# Designing a nanobody against TatC

The target is the preprotein translocase subunit TatC from Thiomicrospira.

Target sequence, possibly a single domain: MHKVNLIGLKCPMPLIKFKKFLAENPDLLDLEVHVDDPGAIKDFPVFCKRLGFSFEVAAIEPHIIIKINK

Starting nanobody, numbered sequentially along its chain: QVQLVESGGGLAQAGGSLRLSCAASGRTSSIFVMAWFRQPPGKEREFVAAGFGAAGITYYADSVKGRFTISRDNAKNTVYLQMNSLKPEDTAVYYCAAQRTFKSIRSNGFDYWGQGTQVTVSS

Computed backbone of the complex, before any changes:
Amino acid sequence: MHKVNLIGLKCPMPLIKFKKFLAENPDLLDLEVHVDDPGAIKDFPVFCKRLGFSFEVAAIEPHIIIKINK
Amino acid sequence: QVQLVESGGGLAQAGGSLRLSCAASGRTSSIFVMAWFRQPPGKEREFVAAGFGAAGITYYADSVKGRFTISRDNAKNTVYLQMNSLKPEDTAVYYCAAQRTFKSIRSNGFDYWGQGTQVTVSS
């Protein structure tokens, strides 16, 4: 499980940075996204569904953690 | 503009099950978060479970993970809480709550509340 730290970023930057991370790391299949922008609870699941990734919301406080499997 | 009505509470024995329902009416199409809270006797209201959007994204308090399941019937605008392996500590008034846009799972983030349904679990 690789942690992706997006804390401190606000819409639209968390998803932009995550997309860049994915392009730079195509072989990482199991990811743990850490983000404190509340919009991420909507944005990341929508993104994952569009790309066929599975996901789980693992935490919401103190910040959002989403586990993603490509 | 949104009304929430809980049902399905009652008396259960430890190890038993109950299913709570929360029917939403009014301008429900803009509701993004549906959640359950509970208030144990003499304690503050606490978060139990939430469903986010139509896609079945869920989140649970640690104390109920693996025992409780939140689900949603979008055609009926109804959210359910399936409570299995009940414990006396689950005794509380259970509240349904809703948010239009996700802000927080703290109670002050929710704009709409039901009147509550009592769940009592005896040993």

All structures and outcomes here come from computational prediction, not measurement.

## Design 1: T58L and Y59V

Problem: What happens when two neighboring CDR2 residues become aliphatic through T58L and Y59V?

Solution: The design underperforms the starting nanobody in silico, so the start remains the incumbent, the best design so far. The pair removes two hydroxyls and an aromatic ring, but neither version docks reliably enough for contacts to explain the result.

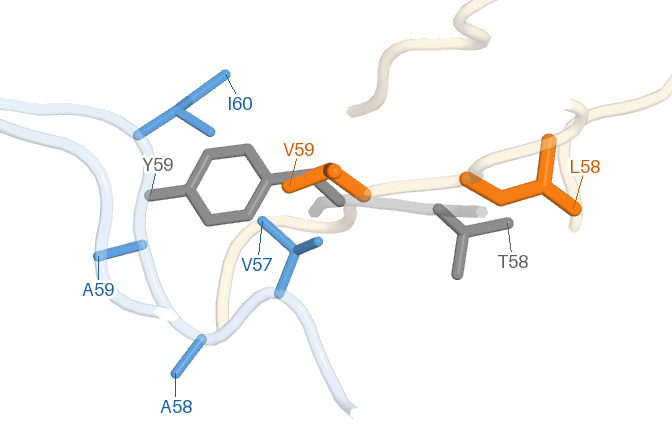
Y59V and T58L near target Val57, Ala58, Ala59 and Ile60, with old side chains gray, new ones orange and target residues blue. Dashes in these pictures mark polar contacts in a single prediction; the text follows the consensus of the predictions, so the two can differ.

## Design 2: F32Y and F102G

Problem: How does the nanobody fare with F32Y in CDR1 and F102G in CDR3?

Solution: These substitutions are predicted to diminish binding and are dropped. One ring gains a hydroxyl and the other disappears. Losing hydrophobic surface could be costly, but the docking is uncertain both before and after.

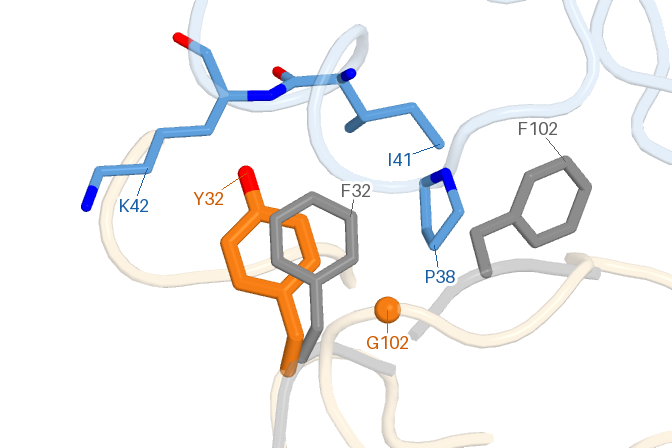
F32Y and F102G near target Pro38, Ile41 and Lys42, with the old binder laid onto the new pose.

## Design 3: G56P and G109Y

Problem: What comes of replacing two glycines, with G56P in CDR2 and G109Y in CDR3?

Solution: The pair is predicted to stabilize the complex and becomes the incumbent. A credible binding pose emerges, although neither Pro56 nor Tyr109 touches the target consistently. Replacing flexible glycines may help organize the loops, but the two effects cannot be separated.

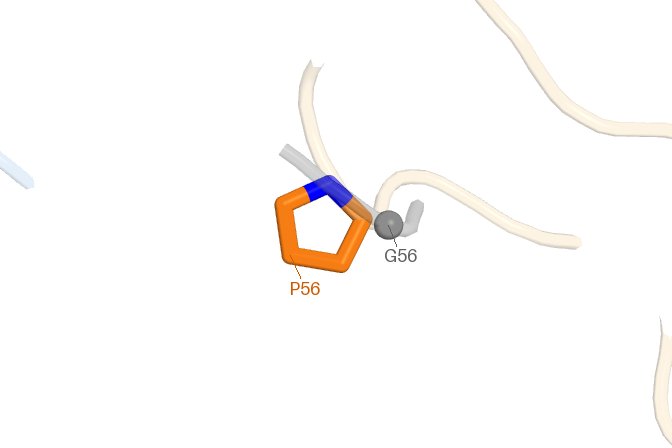
G56P, with no target residue close enough to be drawn.

## Design 4: T58G and Y59H

Problem: What do T58G and Y59H do to CDR2?

Solution: Predicted binding diminishes, and the incumbent stays. Its Thr58 only grazes target Val57, while its Tyr59 lies against target Val57, Ala58, Ala59 and Ile60. The new design has no reliable pose. A smaller, more polar histidine may suit that nonpolar stretch poorly, and glycine may loosen the backbone.

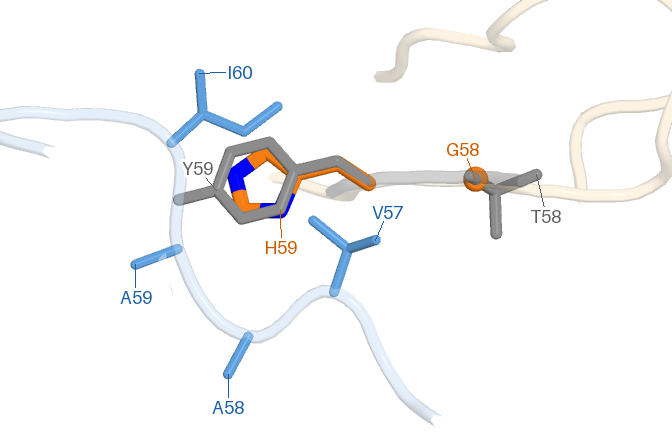
Y59H and T58G beside target Val57, Ala58, Ala59 and Ile60.

## Design 5: F52L

Problem: What is the effect of F52L, which trades a CDR2 ring for a branched side chain?

Solution: F52L is predicted to destabilize the complex and is not kept. Binder Phe52 rests against target Ile41 and Ile60, whereas with leucine the docking becomes uncertain. Both residues are hydrophobic, so the ring's size and flat shape probably matter.

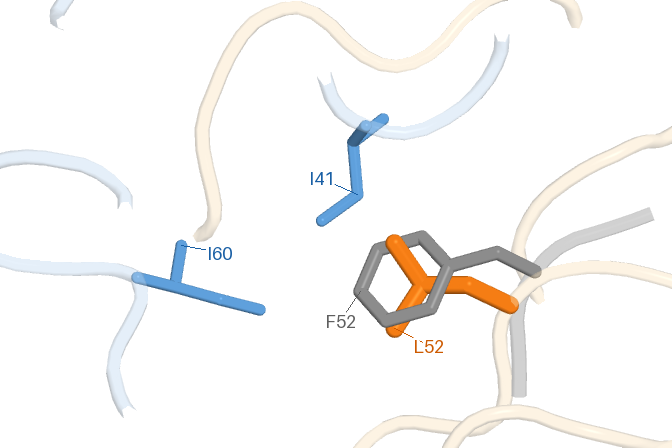
F52L beside target Ile41 and Ile60.

## Design 6: F52Y and K103N

Problem: How does F52Y in CDR2 perform together with K103N in CDR3?

Solution: The design underperforms by a wide margin in silico and is discarded. The incumbent's Phe52 meets target Ile41 and Ile60, and its Lys103 brushes target Pro38, but the variant has no dependable pose. A hydroxyl may be unwelcome between isoleucines, though the loss of lysine could also contribute.

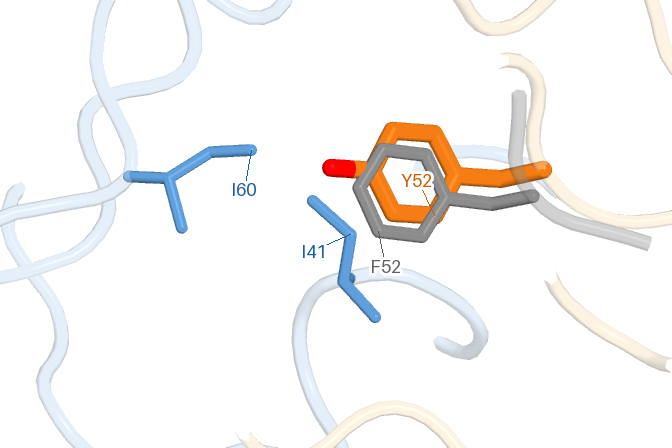
F52Y beside target Ile41 and Ile60.

## Design 7: Y59F

Problem: What follows when Y59F removes a hydroxyl from CDR2?

Solution: Y59F is predicted to boost binding and joins the incumbent. Like the tyrosine, binder Phe59 covers target Val57, Ala59 and Ile60, though it gives up target Ala58. The gain therefore seems to come from a better match between a nonpolar ring and a nonpolar strand, not from wider contact.

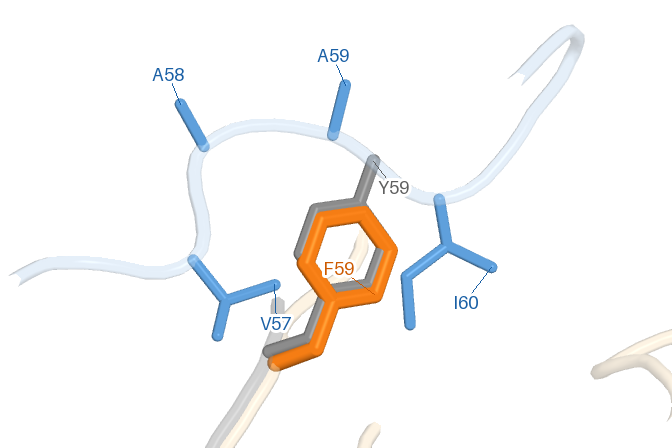
Y59F beside target Val57, Ala58, Ala59 and Ile60.

## Design 8: G53I and S104G

Problem: What results from adding bulk in CDR2 with G53I while removing a CDR3 side chain with S104G?

Solution: The complex is predicted to be strongly destabilized, so the incumbent stands. There, Gly53 has no lasting target contact and Ser104 hydrogen-bonds to target Glu61. The variant cannot be placed with confidence. Isoleucine might distort CDR2, or the serine might be missed, and this pair cannot tell us which.

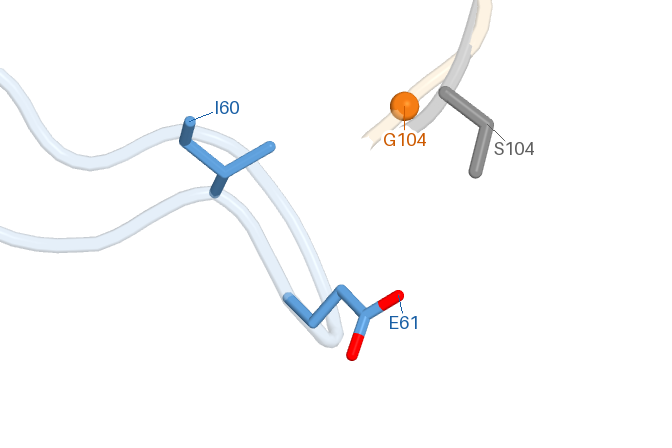
S104G beside target Ile60 and Glu61.

## Design 9: F59Y and I105V

Problem: How does the design respond to F59Y in CDR2 and I105V in CDR3?

Solution: It underperforms the incumbent in silico and is set aside. Binder Tyr59 keeps target Ala59 and Ile60 but loses target Val57. The shorter binder Val105 retains target Ile60 but no longer reaches Glu61. Packing thins at both positions, so either substitution could contribute.

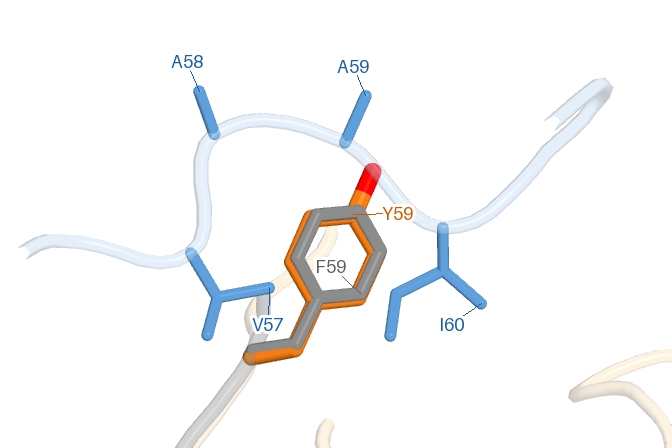
F59Y beside target Val57, Ala58, Ala59 and Ile60.

## Design 10: I57F and F59L

Problem: What if the CDR2 ring changes places, through I57F and F59L?

Solution: A large drop in binding is predicted, and neither substitution is kept. The incumbent's Ile57 sits against target Pro45 and its Phe59 against target Val57, Ala59 and Ile60, while the variant lacks a trustworthy pose. Phenylalanine may crowd the helix at Pro45, and leucine may cover the strand less well.

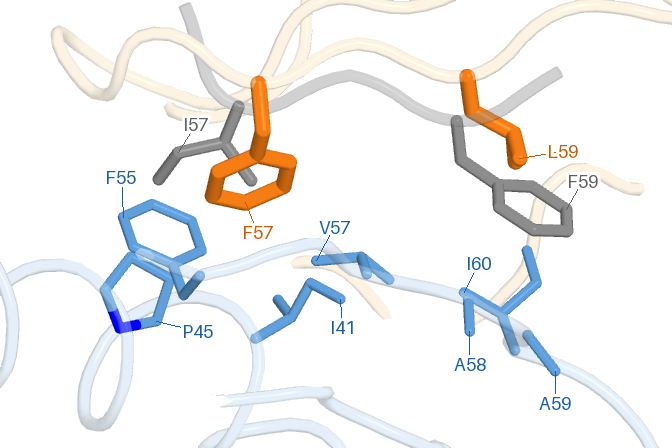
I57F and F59L among target Ile41, Pro45, Phe55, Val57, Ala58, Ala59 and Ile60.

## Design 11: F32L and F59Y

Problem: What does F32L in CDR1 do in combination with F59Y in CDR2?

Solution: Together they are predicted to destabilize the complex, leaving the incumbent in place. Its Phe32 leans on target Lys42 and its Phe59 on target Val57, Ala59 and Ile60, but the variant's placement is unclear. Design 7 already favors phenylalanine over tyrosine at binder position 59, so the cost of F32L itself is unknown.

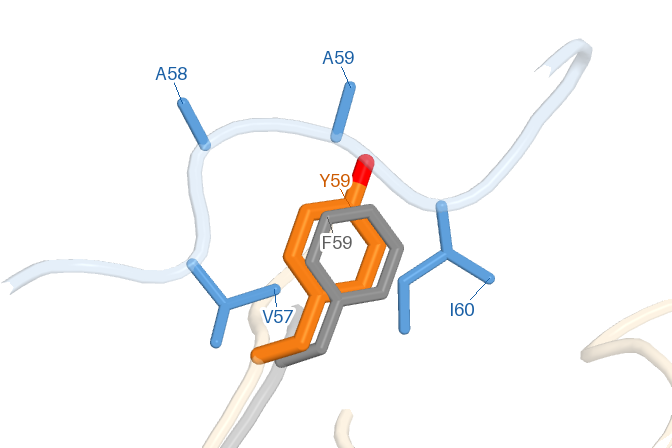
F59Y beside target Val57, Ala58, Ala59 and Ile60.

## Design 12: A55S and I57A

Problem: What happens when CDR2 gains a hydroxyl through A55S and sheds bulk through I57A?

Solution: The design greatly outperforms the incumbent in silico and replaces it. Binder Ala55 only skims target Lys49, whereas Ser55 hydrogen-bonds to the backbone of target Ile41 and nestles against Lys42. Binder Ala57 keeps the isoleucine's contact with target Pro45 and adds Ile41.

Nearby, binder Ala54 now meets target Lys42, and binder Pro56 meets target Pro45 and Val46, although binder Ile105 loses its packing with target Glu61. A smaller residue at position 57 may let the loop settle onto the helix while serine anchors it, but neither substitution is tested alone.

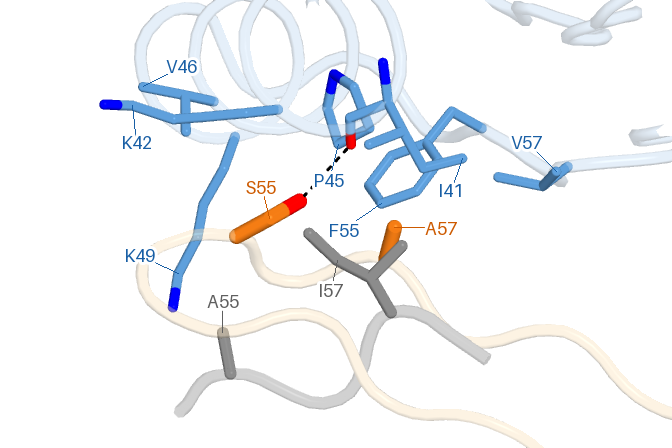
I57A and A55S among target Ile41, Lys42, Pro45, Val46, Lys49, Phe55 and Val57.

## Design 13: T58I

Problem: What difference does T58I make by turning a polar CDR2 residue nonpolar?

Solution: Predicted binding is essentially unchanged, and the incumbent keeps Thr58. Threonine and isoleucine both make only glancing contact with target Val57, so the added hydrophobic surface probably has little to pack against.

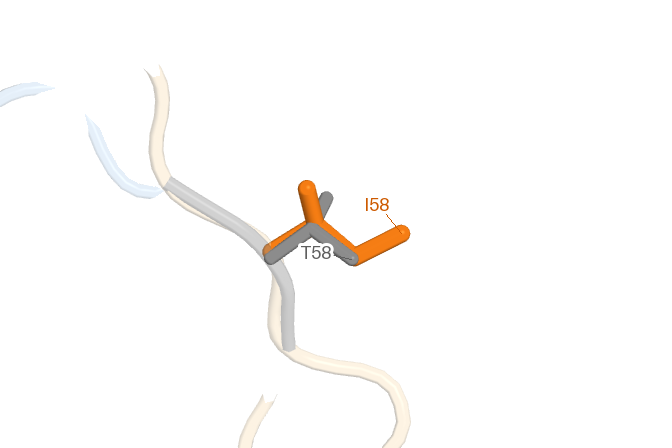
T58I, with no target residue close enough to be drawn.

## Design 14: A54D and S55D

Problem: How do two CDR2 aspartates, A54D and S55D, fare near the target's lysines?

Solution: They are predicted to diminish binding sharply and are not adopted. Binder Asp55 forms a salt bridge and a backbone hydrogen bond with target Lys49, but the serine's contacts with target Ile41 and Lys42 are gone. Binder Asp54 loses the alanine's contact with Lys42 and finds no stable partner.

Binder Ala57 picks up target Phe55, while binder Pro56 leaves target Pro45, Val46 and Lys49. The new charge pair apparently cannot repay the loss of a close fit along the helix.

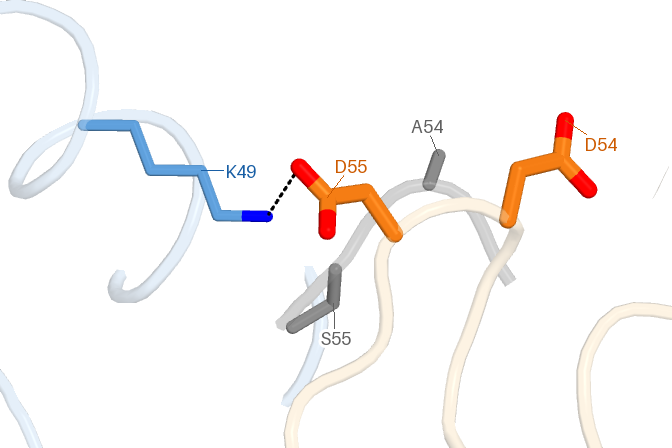
S55D and A54D near target Lys49, with the old binder laid onto the new pose.

## Design 15: S104G

Problem: What does S104G do on its own in CDR3?

Solution: It is predicted to stabilize the complex and enters the incumbent. The serine's hydrogen bond to target Glu61 disappears, and Gly104 only brushes target Ile60 and Glu61. However, binder Ile105 gains a backbone hydrogen bond to Glu61, and binder Arg106 now packs against that glutamate.

Glycine may free the loop to bring these neighbors into position. This also points to G53I as the likelier problem in design 8, although CDR2 has changed since then.

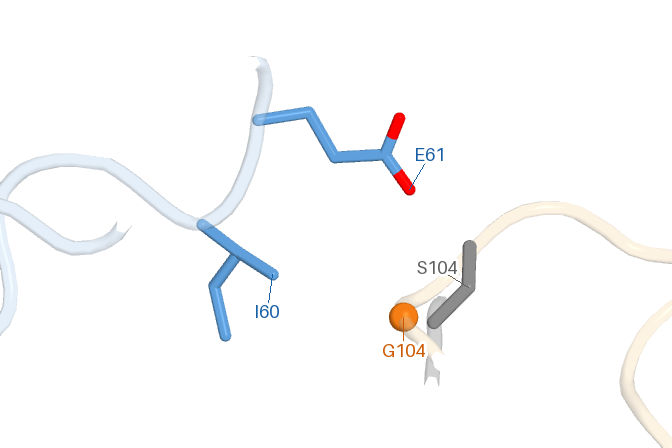
S104G beside target Ile60 and Glu61.

## Design 16: S107A

Problem: What is the consequence of removing a CDR3 hydroxyl with S107A?

Solution: The design performs about as well as the incumbent in silico, and Ser107 stays. Neither serine nor alanine holds a contact with the target, which fits the lack of effect.

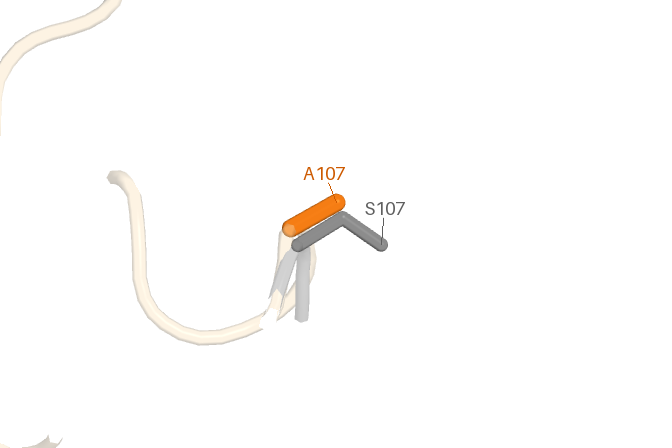
S107A, with no target residue close enough to be drawn.

## The resulting nanobody

Design 15 is the best overall, carrying A55S, G56P, I57A, Y59F, S104G and G109Y. It far outperforms the start in silico, and its interface is predicted with confidence.

Its sequence: QVQLVESGGGLAQAGGSLRLSCAASGRTSSIFVMAWFRQPPGKEREFVAAGFGASPATFYADSVKGRFTISRDNAKNTVYLQMNSLKPEDTAVYYCAAQRTFKGIRSNYFDYWGQGTQVTVSS

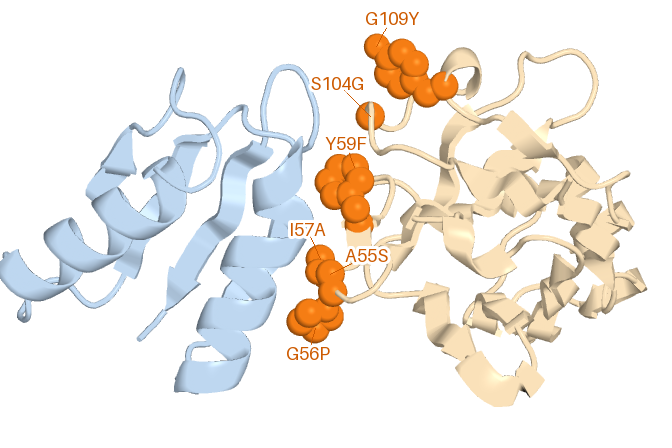
The whole final complex, with the target pale blue, the binder pale orange and side chains that differ from the start as orange spheres.

## What this target wants from a binder

The predictions favor nonpolar rings on the target's hydrophobic surface. Binder Phe32, Phe52 and Phe102 all meet target Ile41, with Phe102 also reaching Pro38 and Ile60, and binder Phe59 covers target Val57, Ala59 and Ile60. Single substitutions support phenylalanine over leucine at position 52 and over tyrosine at position 59.

Along the target helix, they favor compact CDR2 residues. Binder Ala54 and Ser55 lie against target Lys42, with Ser55 hydrogen-bonded to the Ile41 backbone. Binder Pro56 contacts target Pro45, Val46, Lys49 and Phe55, and binder Ala57 also rests on Pro45.

In CDR3, they favor glycine at position 104. Beside it, binder Ile105 packs against target Ile60 and makes a backbone hydrogen bond to Glu61, while binder Arg106 forms a salt bridge with Glu61. Framework Lys65 adds a salt bridge to target Glu56, though neither of these basic residues is varied.

The predictions disfavor removing the interface rings and placing aspartates together at binder positions 54 and 55. Bulk at positions 53 and 57 also looks unfavorable, though that evidence comes only from paired substitutions.